Scientist: How does a nanobody grip a largely helical surface where leucines lie among charged and polar side chains? It has to cover the greasy patches without stranding their polar neighbours. The target is a LysR family transcriptional regulator from an unclassified Pseudomonas, and numbering runs sequentially along each chain.

Target: MDRLTSMLTFVKTVELESFIAAAAPLGCTPQAVAKLVRELEAHLGNCLLERTTRSQRLTPAGRAFLPHAKSILEQVQLTEALVDKYRQESIGDEISYQCKR

Starting nanobody: QVKLEESGGGLVQAGRSLRLSCAASEHIDFGYKIGWFRQAPGKERESVAVIYTSADVISYADSVKGRFTISRDNAKKTLYLQMNSLKPEDTAVYYCAASLLGSSGSLSWGQGTQVTVSS

Predicted structure:
């Protein structure tokens, strides 16, 4: 299970207030959205969302977790932006930084 | 996946300005790496300007710093590229592209818009 994917899924679900609405930008089904949120909750040992008949709401743990999940995702993008800066070459290195995967 | 459509390209004299627009199919306010790329004839596609929407960081290619400005209007789901002091070397097809953090990491691309700068 990819923890970053599950955190983003949780954040999008909260922001769009719907598993169905979150599915589109994530490129998956509403069932996959719900599964990813449930996997995150299982890992944390606490529910973050309570779903009722027609809606969902943050639990106290979900309300506490949300700003930290957002902060983690912000930091991930900061590292991506940093690495992208070095992609361009002219750091004076004639050796290509090719990842050997 | 987000769908993107560019507009605003055309023929323009060197030294003049042009503004490109990119309409997105969904809001681009959190979780996106979104920006402008260009491909000149016979050259490889290169990054021009990128916004990391959660980090709130903007990155520009050295060749356009000080001349180009990327911006967005989240309410309109639109990304812009303001291109000032255009040079013949800026002639290219300009593409809008985006990826959502935590997805496959591959970019979703628009169809491109031609910018031609004459001397």

Colleague: Every structure and binding outcome here comes from a structure prediction model, and none is measured.

Scientist: Take Ala55Val/Ile58Thr/Leu100Pro/Leu101Trp. In CDR2, Ala55 touches target Gln77 and Leu78, while Ile58 has no stable partner. In CDR3, Leu100 meets target Leu8, Pro25 and Leu26, and Leu101 meets Leu73 and Val76.

Colleague: This variant is much less likely to bind, by the model. No reliable placement emerges. Proline may distort CDR3, or tryptophan may crowd it, but their effects can't be separated.

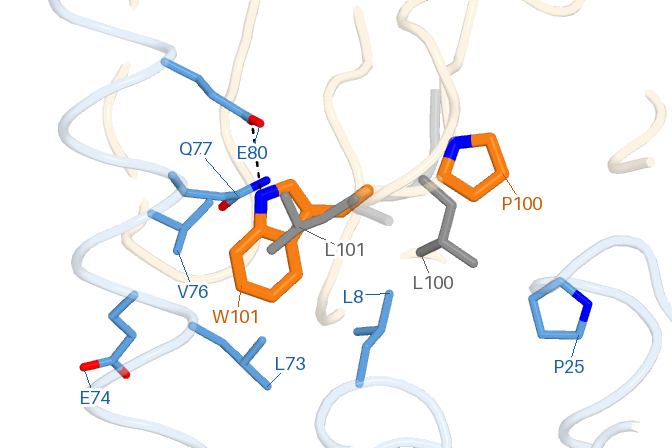
Leu101Trp and Leu100Pro near target Leu8, Pro25, Leu73 and Val76, with old side chains gray, new ones orange and target residues blue. Here and below, any dashes link polar atoms that lie close in one sampled model; the text follows the consensus of the predictions, so the two can differ.

Scientist: What about Phe30Glu/Tyr32Thr in CDR1? Phe30 lies against target Leu8, Val11, Lys70 and Leu73. Its backbone hydrogen-bonds to target Lys12, and Tyr32's to Gln77.

Colleague: The predicted effect is strongly negative, so the starting design stays. The complex is too uncertain to read, though losing both rings and bringing charge to a greasy patch could be costly.

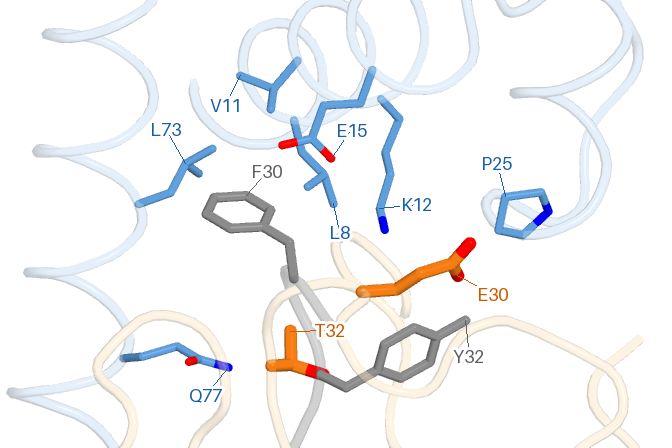
Phe30Glu/Tyr32Thr overlaid on the earlier pose, near target Leu8, Lys12 and Gln77.

Scientist: And Ala55Val/Gly105Ser? Ala55 sits against target Gln77 and Leu78, and Gly105 in CDR3 has no lasting contact.

Colleague: It is a better predicted binder and becomes the current lead. Val55 touches target Glu74 and Leu78, and Ser105 hydrogen-bonds to the backbone of target Leu26. Target Asp84 trades a salt bridge with binder Lys33 for a hydrogen bond with Ser59. Either edit, or this rearrangement, could supply the gain.

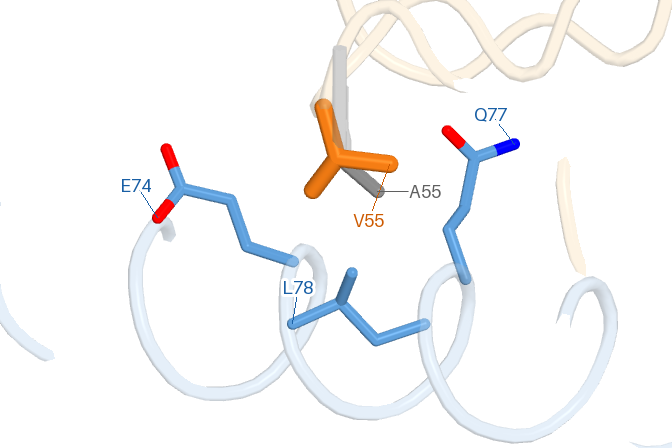
Ala55Val beside target Glu74, Gln77 and Leu78.

Scientist: Consider Tyr32Phe/Tyr52Met/Leu101His/Gly102Arg. Tyr32's backbone bonds to target Gln77, and Tyr52 in CDR2 covers Gln77, Glu80 and Ala81. Leu101 meets target Leu73, Val76 and Gln77, while Gly102 grazes Thr5.

Colleague: Binding is predicted to be much weaker. The model finds no convincing arrangement, perhaps because packing is disturbed in CDR2 and CDR3 together.

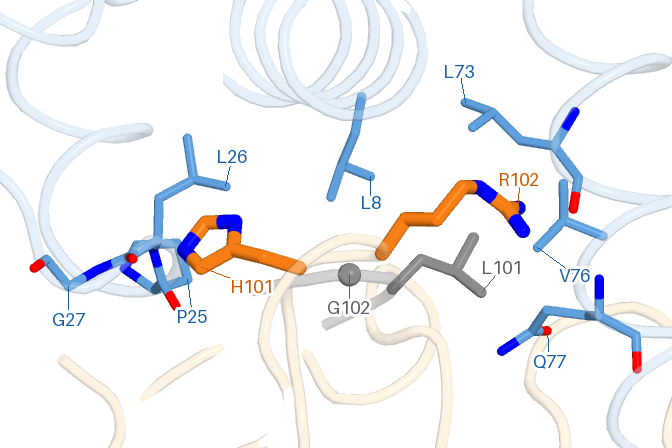
Leu101His and Gly102Arg overlaid on the earlier pose, near target Leu26, Leu73 and Val76.

Scientist: How does Ser54Leu/Ser99Asp fare? Ser54 touches target Glu74 and hydrogen-bonds to Gln77. Ser99 has no regular partner.

Colleague: It is predicted to bind more tightly, and both edits carry forward. Leu54 reaches target Leu8, Leu73 and Gln77, keeping its backbone bond, while Asp99 makes no stable contact. The nanobody shifts, bringing its Phe30 onto target Leu16. Burying leucine among leucines is a plausible reason, though Asp99 could act indirectly.

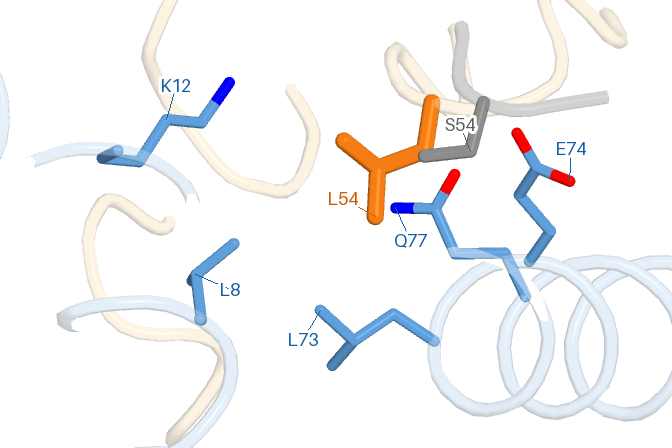
Ser54Leu beside target Leu8, Leu73 and Gln77.

Scientist: What happens with Val55Ala/Ser105Gly? Val55 now touches target Glu74, Gln77 and Leu78, and Ser105 no longer has a persistent contact.

Colleague: Predicted binding is essentially unchanged, and the current lead stays. Ala55 still meets target Glu74 and Leu78 and keeps the backbone bond to Gln77. Binder Val57 also settles against Leu78, possibly compensating for the smaller side chain.

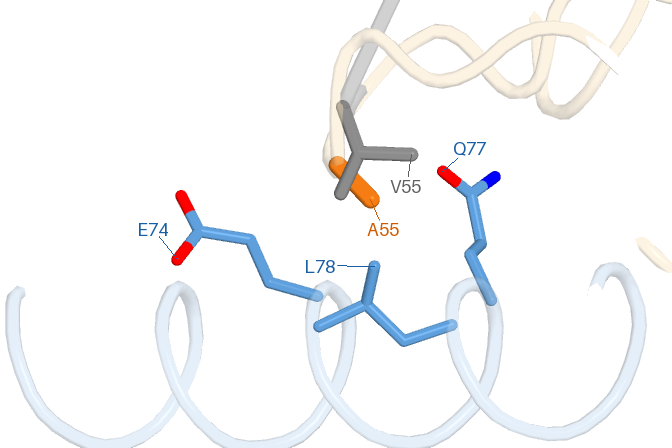
Val55Ala beside target Glu74, Gln77 and Leu78.

Scientist: And Phe30Leu/Tyr32Leu? Phe30 touches target Leu16 and Pro25, with a backbone bond to Lys12. Tyr32 meets target Leu8 and hydrogen-bonds to Gln77 and Glu80.

Colleague: That gives a poorer predicted binder. Leu30 retains only target Pro25, and Leu32 keeps Leu8 and the backbone bond to Gln77 but loses Glu80. Leucine's shorter reach and lack of a polar group may explain it.

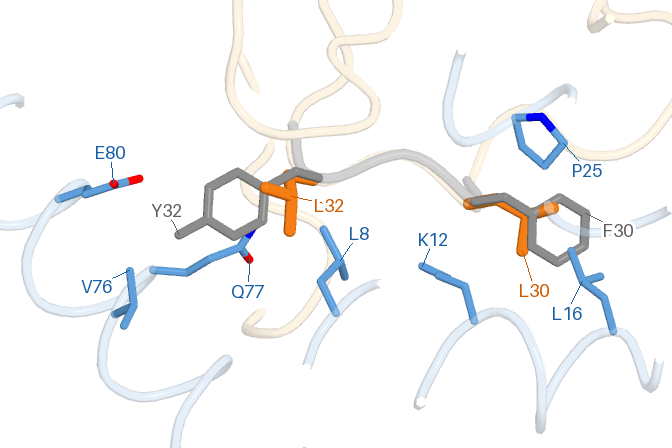
Phe30Leu/Tyr32Leu near target Leu16, Pro25, Gln77 and Glu80.

Scientist: Take Leu54Ser/Val55Ala. Leu54 rests against target Leu8, Leu73 and Gln77, and Val55 against Glu74, Gln77 and Leu78.

Colleague: This variant is predicted to bind more weakly. Ala55 keeps valine's partners, but Ser54 loses target Leu8, and binder Phe30 loses its bond to Lys12. Since alanine at 55 is tolerated in Val55Ala/Ser105Gly, removing the leucine is the likelier cause.

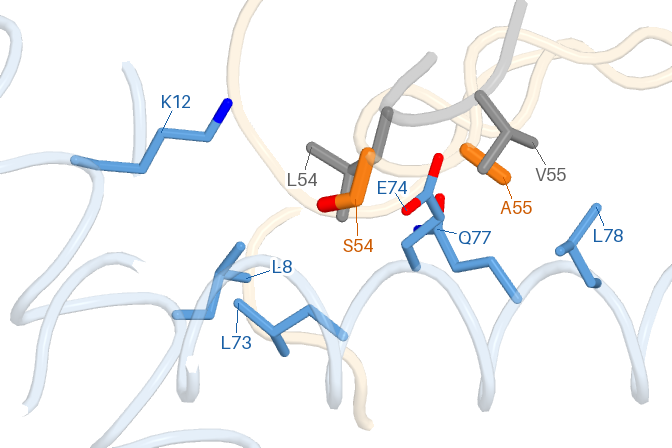
Leu54Ser/Val55Ala near target Leu8, Leu73, Gln77 and Leu78.

Scientist: What about Gly31Glu/Tyr52Trp? Gly31 brushes target Lys12. Tyr52 lies along target Gln77, Glu80, Ala81 and Asp84, hydrogen-bonding to that aspartate.

Colleague: By the model, binding is far less likely. Trp52 covers the same stretch without the hydrogen bond, Glu31 only skims target Gln77, and the nanobody moves. The missing hydroxyl may matter, as may the loss of glycine's flexibility.

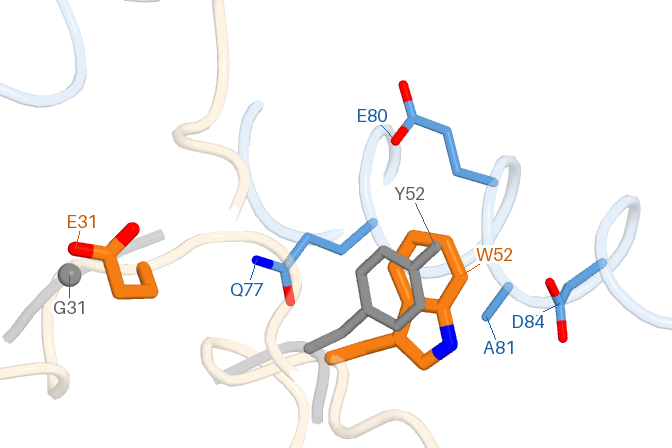
Tyr52Trp and Gly31Glu with target Gln77, Glu80, Ala81 and Asp84.

Scientist: And Tyr52Trp/Leu101Tyr? Tyr52 has those same partners, while Leu101 touches target Thr5 and Leu26 and bonds to Thr5 through its backbone.

Colleague: It is a much poorer predicted binder. Target Asp84 loses its hydrogen bonds to both position 52 and Ser59 of the binder, and Tyr101 makes only glancing contact. Both Trp52 variants suggest that covering this helix is insufficient without bonding to Asp84, although neither isolates the edit.

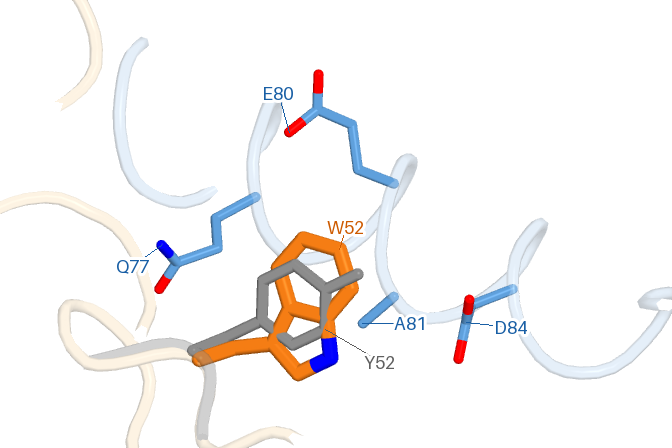
Tyr52Trp beside target Gln77, Glu80, Ala81 and Asp84.

Scientist: Consider Phe30His/Tyr32His/Ser103Asn/Ser104Gly. Phe30 contacts target Lys12, Leu16 and Pro25, and Tyr32 contacts Leu8, Gln77 and Glu80. In CDR3, Ser103 grazes target Thr5 and Ser104 has no fixed partner.

Colleague: The predicted effect is positive, making this the current lead. His30 keeps target Leu16 and Pro25 and hydrogen-bonds to Lys12 through its side chain. His32's side chain bonds to target Gln77 and Glu80, while Asn103 and Gly104 make little or no contact. Histidine offers a flat ring with polar nitrogens, which probably suits this mixed surface, but the credit belongs to the whole set.

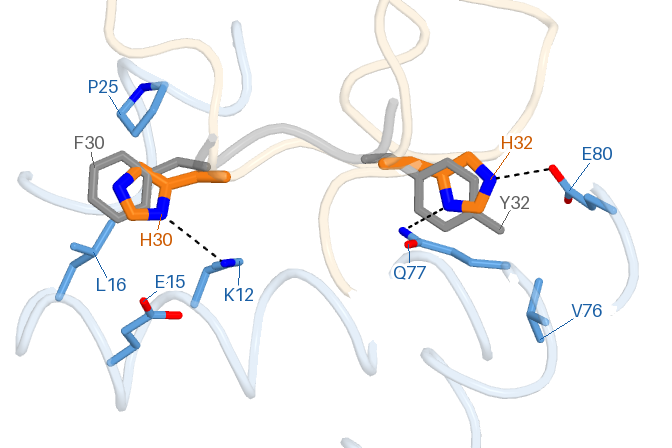
Tyr32His and Phe30His near target Lys12, Leu16, Gln77 and Glu80.

Scientist: How about Tyr52Asn/Thr53Asn/Leu54Gln/Leu101Gly? Tyr52 bonds to target Asp84, the backbones of Thr53 and Leu54 bond to Gln77, and Leu54 also touches Leu73. Leu101 holds target Thr5.

Colleague: Much weaker binding is predicted, with no dependable pose. Replacing a ring and two leucines with amides and glycine probably strips away too much packing surface.

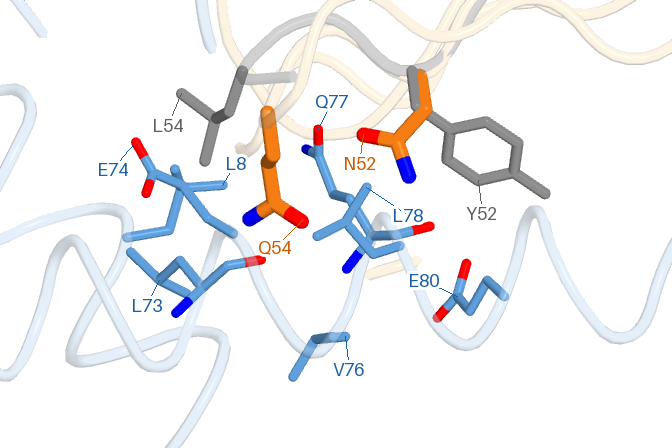
Leu54Gln and Tyr52Asn overlaid on the earlier pose, near target Leu73, Gln77 and Glu80.

Scientist: And Tyr52Ser/Ser59Gly? Both original residues hydrogen-bond to target Asp84.

Colleague: This pair is far less likely to bind, by the model, and its placement is unresolved. Serine at 52 presumably can't reach as far as tyrosine, and glycine has no hydroxyl, so Asp84 could lose both partners.

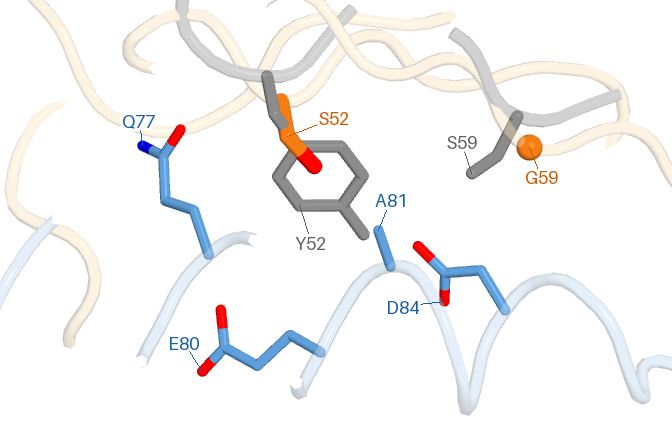
Tyr52Ser/Ser59Gly near target Gln77, Glu80, Ala81 and Asp84.

Scientist: Take Tyr52Glu/Val55Ala/Ser59Tyr/Leu100Phe. Tyr52 and Ser59 share target Asp84, Val55 meets target Glu74, Gln77 and Leu78, and Leu100 touches target Leu26.

Colleague: The predicted effect is sharply negative. There is no trustworthy complex to inspect, but glutamate near target Glu80 and Asp84 would invite repulsion, and tyrosine may be too bulky at 59.

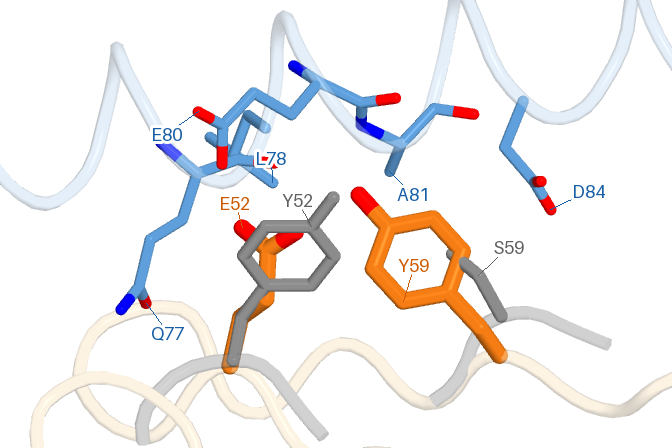
Ser59Tyr and Tyr52Glu near target Glu80, Ala81 and Asp84.

Scientist: What of His30Phe/Val57Leu/Ile58Thr/Leu101Trp? His30 engages target Lys12, Leu16 and Pro25, and Val57 skims Leu78 and Ala81. Ile58 has no stable contact, and Leu101 bonds to target Thr5.

Colleague: It is predicted to bind much more weakly. Trp101 spreads over target Thr5, Leu8 and Leu26, and Leu57 meets Leu78. Yet the hydrogen bonds to target Lys12 and Thr5 disappear, as does binder His32's side-chain bond to Gln77. The added packing apparently can't make up for them.

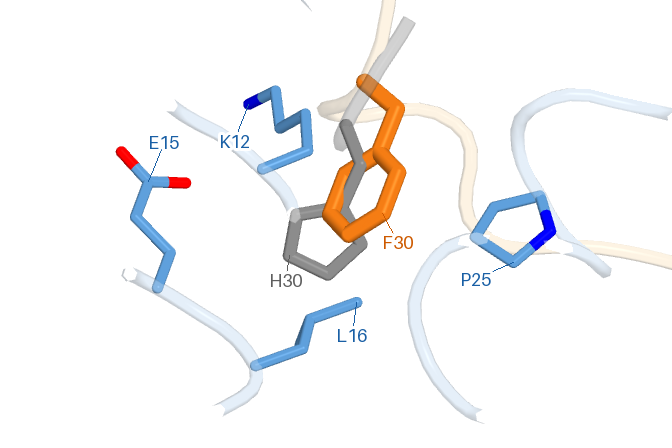
His30Phe beside target Lys12, Glu15, Leu16 and Pro25.

Scientist: And His30Phe/His32Tyr/Val55Ala/Gly102Leu? The histidines bond to target Lys12, Gln77 and Glu80, Val55 lies on Glu74, Gln77 and Leu78, and Gly102 has no consistent partner.

Colleague: A far poorer predicted binder results. Phe30 loses target Lys12, Tyr32 bonds to Glu80 but only through its backbone to Gln77, and Leu102 finds target Leu4. Losing histidine's bonds may contribute, but the contacts don't fully explain so large a drop.

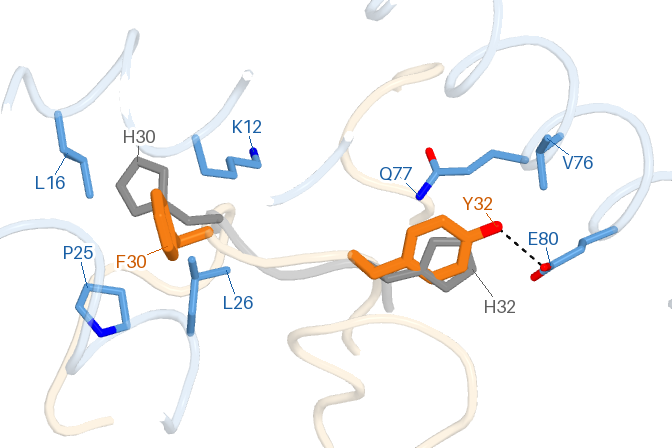
His32Tyr and His30Phe near target Lys12, Pro25, Gln77 and Glu80.

Scientist: Consider Glu26Lys/Thr53Ile/Ser59Asp/Leu101Asn. In order, the original residues contact target Ala24, Gln77, Asp84 and Thr5.

Colleague: The model makes binding much less likely and gives no clear pose. Asp59 would face the like charge of target Asp84, one possible cause among these edits.

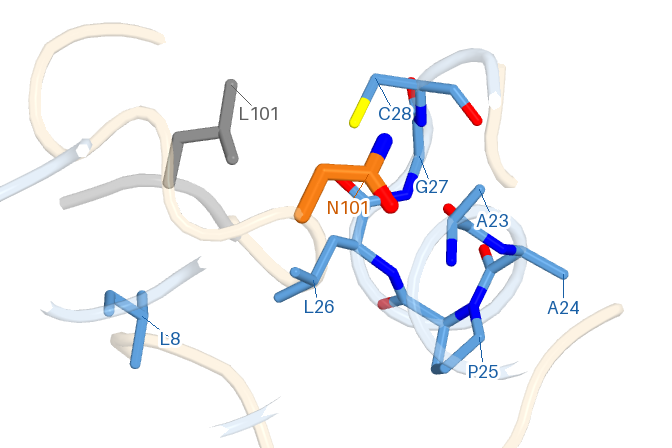
Leu101Asn overlaid on the earlier pose, near target Leu8, Pro25 and Leu26.

Scientist: How does His30Phe/Tyr52Lys/Ser59Met/Leu100Phe fare? His30 bonds to target Lys12, Tyr52 and Ser59 bond to target Asp84, and Leu100 touches target Leu26.

Colleague: Predicted binding is far weaker, so the current lead stays. Lys52 forms salt bridges with target Glu80, Asp84 and Glu94, and Phe100 adds Pro25. However, the pose shifts, and hydrogen bonds are lost at binder positions 30, 32, 59 and 101. Surface salt bridges compete with water and may not repay those losses.

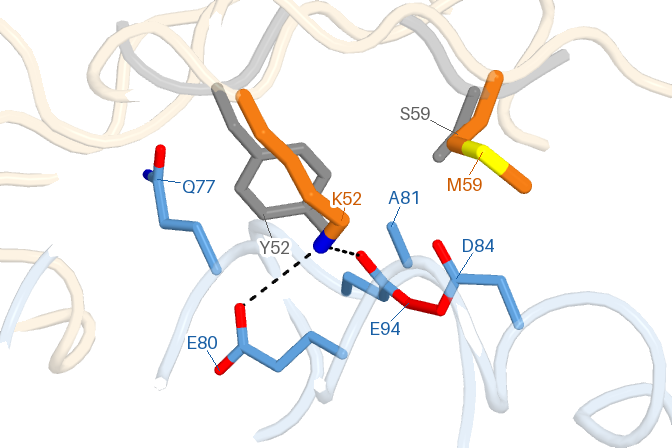
Tyr52Lys and Ser59Met near target Glu80, Asp84 and Glu94.

Scientist: Which design is best overall?

Colleague: The one combining Ala55Val/Gly105Ser, Ser54Leu/Ser99Asp and Phe30His/Tyr32His/Ser103Asn/Ser104Gly. It is a far better predicted binder than the start, with a confidently modelled interface.

Final nanobody: QVKLEESGGGLVQAGRSLRLSCAASEHIDHGHKIGWFRQAPGKERESVAVIYTLVDVISYADSVKGRFTISRDNAKKTLYLQMNSLKPEDTAVYYCAADLLGNGSSLSWGQGTQVTVSS

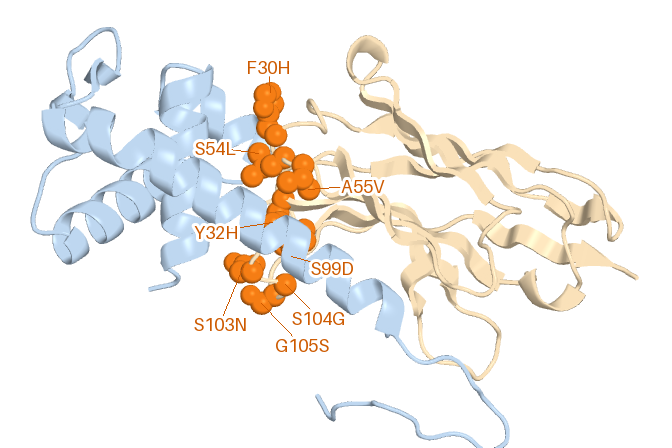
The final complex, with the target pale blue, the binder pale orange and side chains that differ from the start as orange spheres.

Scientist: So what does this target want from a binder?

Colleague: The predictions favor CDR2 lying along the target helix from Leu73 to Asp84, with Gln77 held by the backbones of binder residues 53 to 55 and of 32 in CDR1. They favor tyrosine at 52 and serine at 59, offering hydroxyls to target Asp84, and leucine at 54 against target Leu73. Position 55 appears to accept valine or alanine. Histidines at 30 and 32 combine packing with hydrogen bonds to target Lys12, Gln77 and Glu80, while leucines at 100 and 101 cover target Leu26 and Thr5.

The predictions argue against replacing Tyr52 or Leu101, placing acidic side chains opposite target Asp84, or trading hydrogen bonds for bulk or salt bridges. Because the edits come in groups, each preference is an inference, but together they favor close packing that leaves the target's polar groups with partners.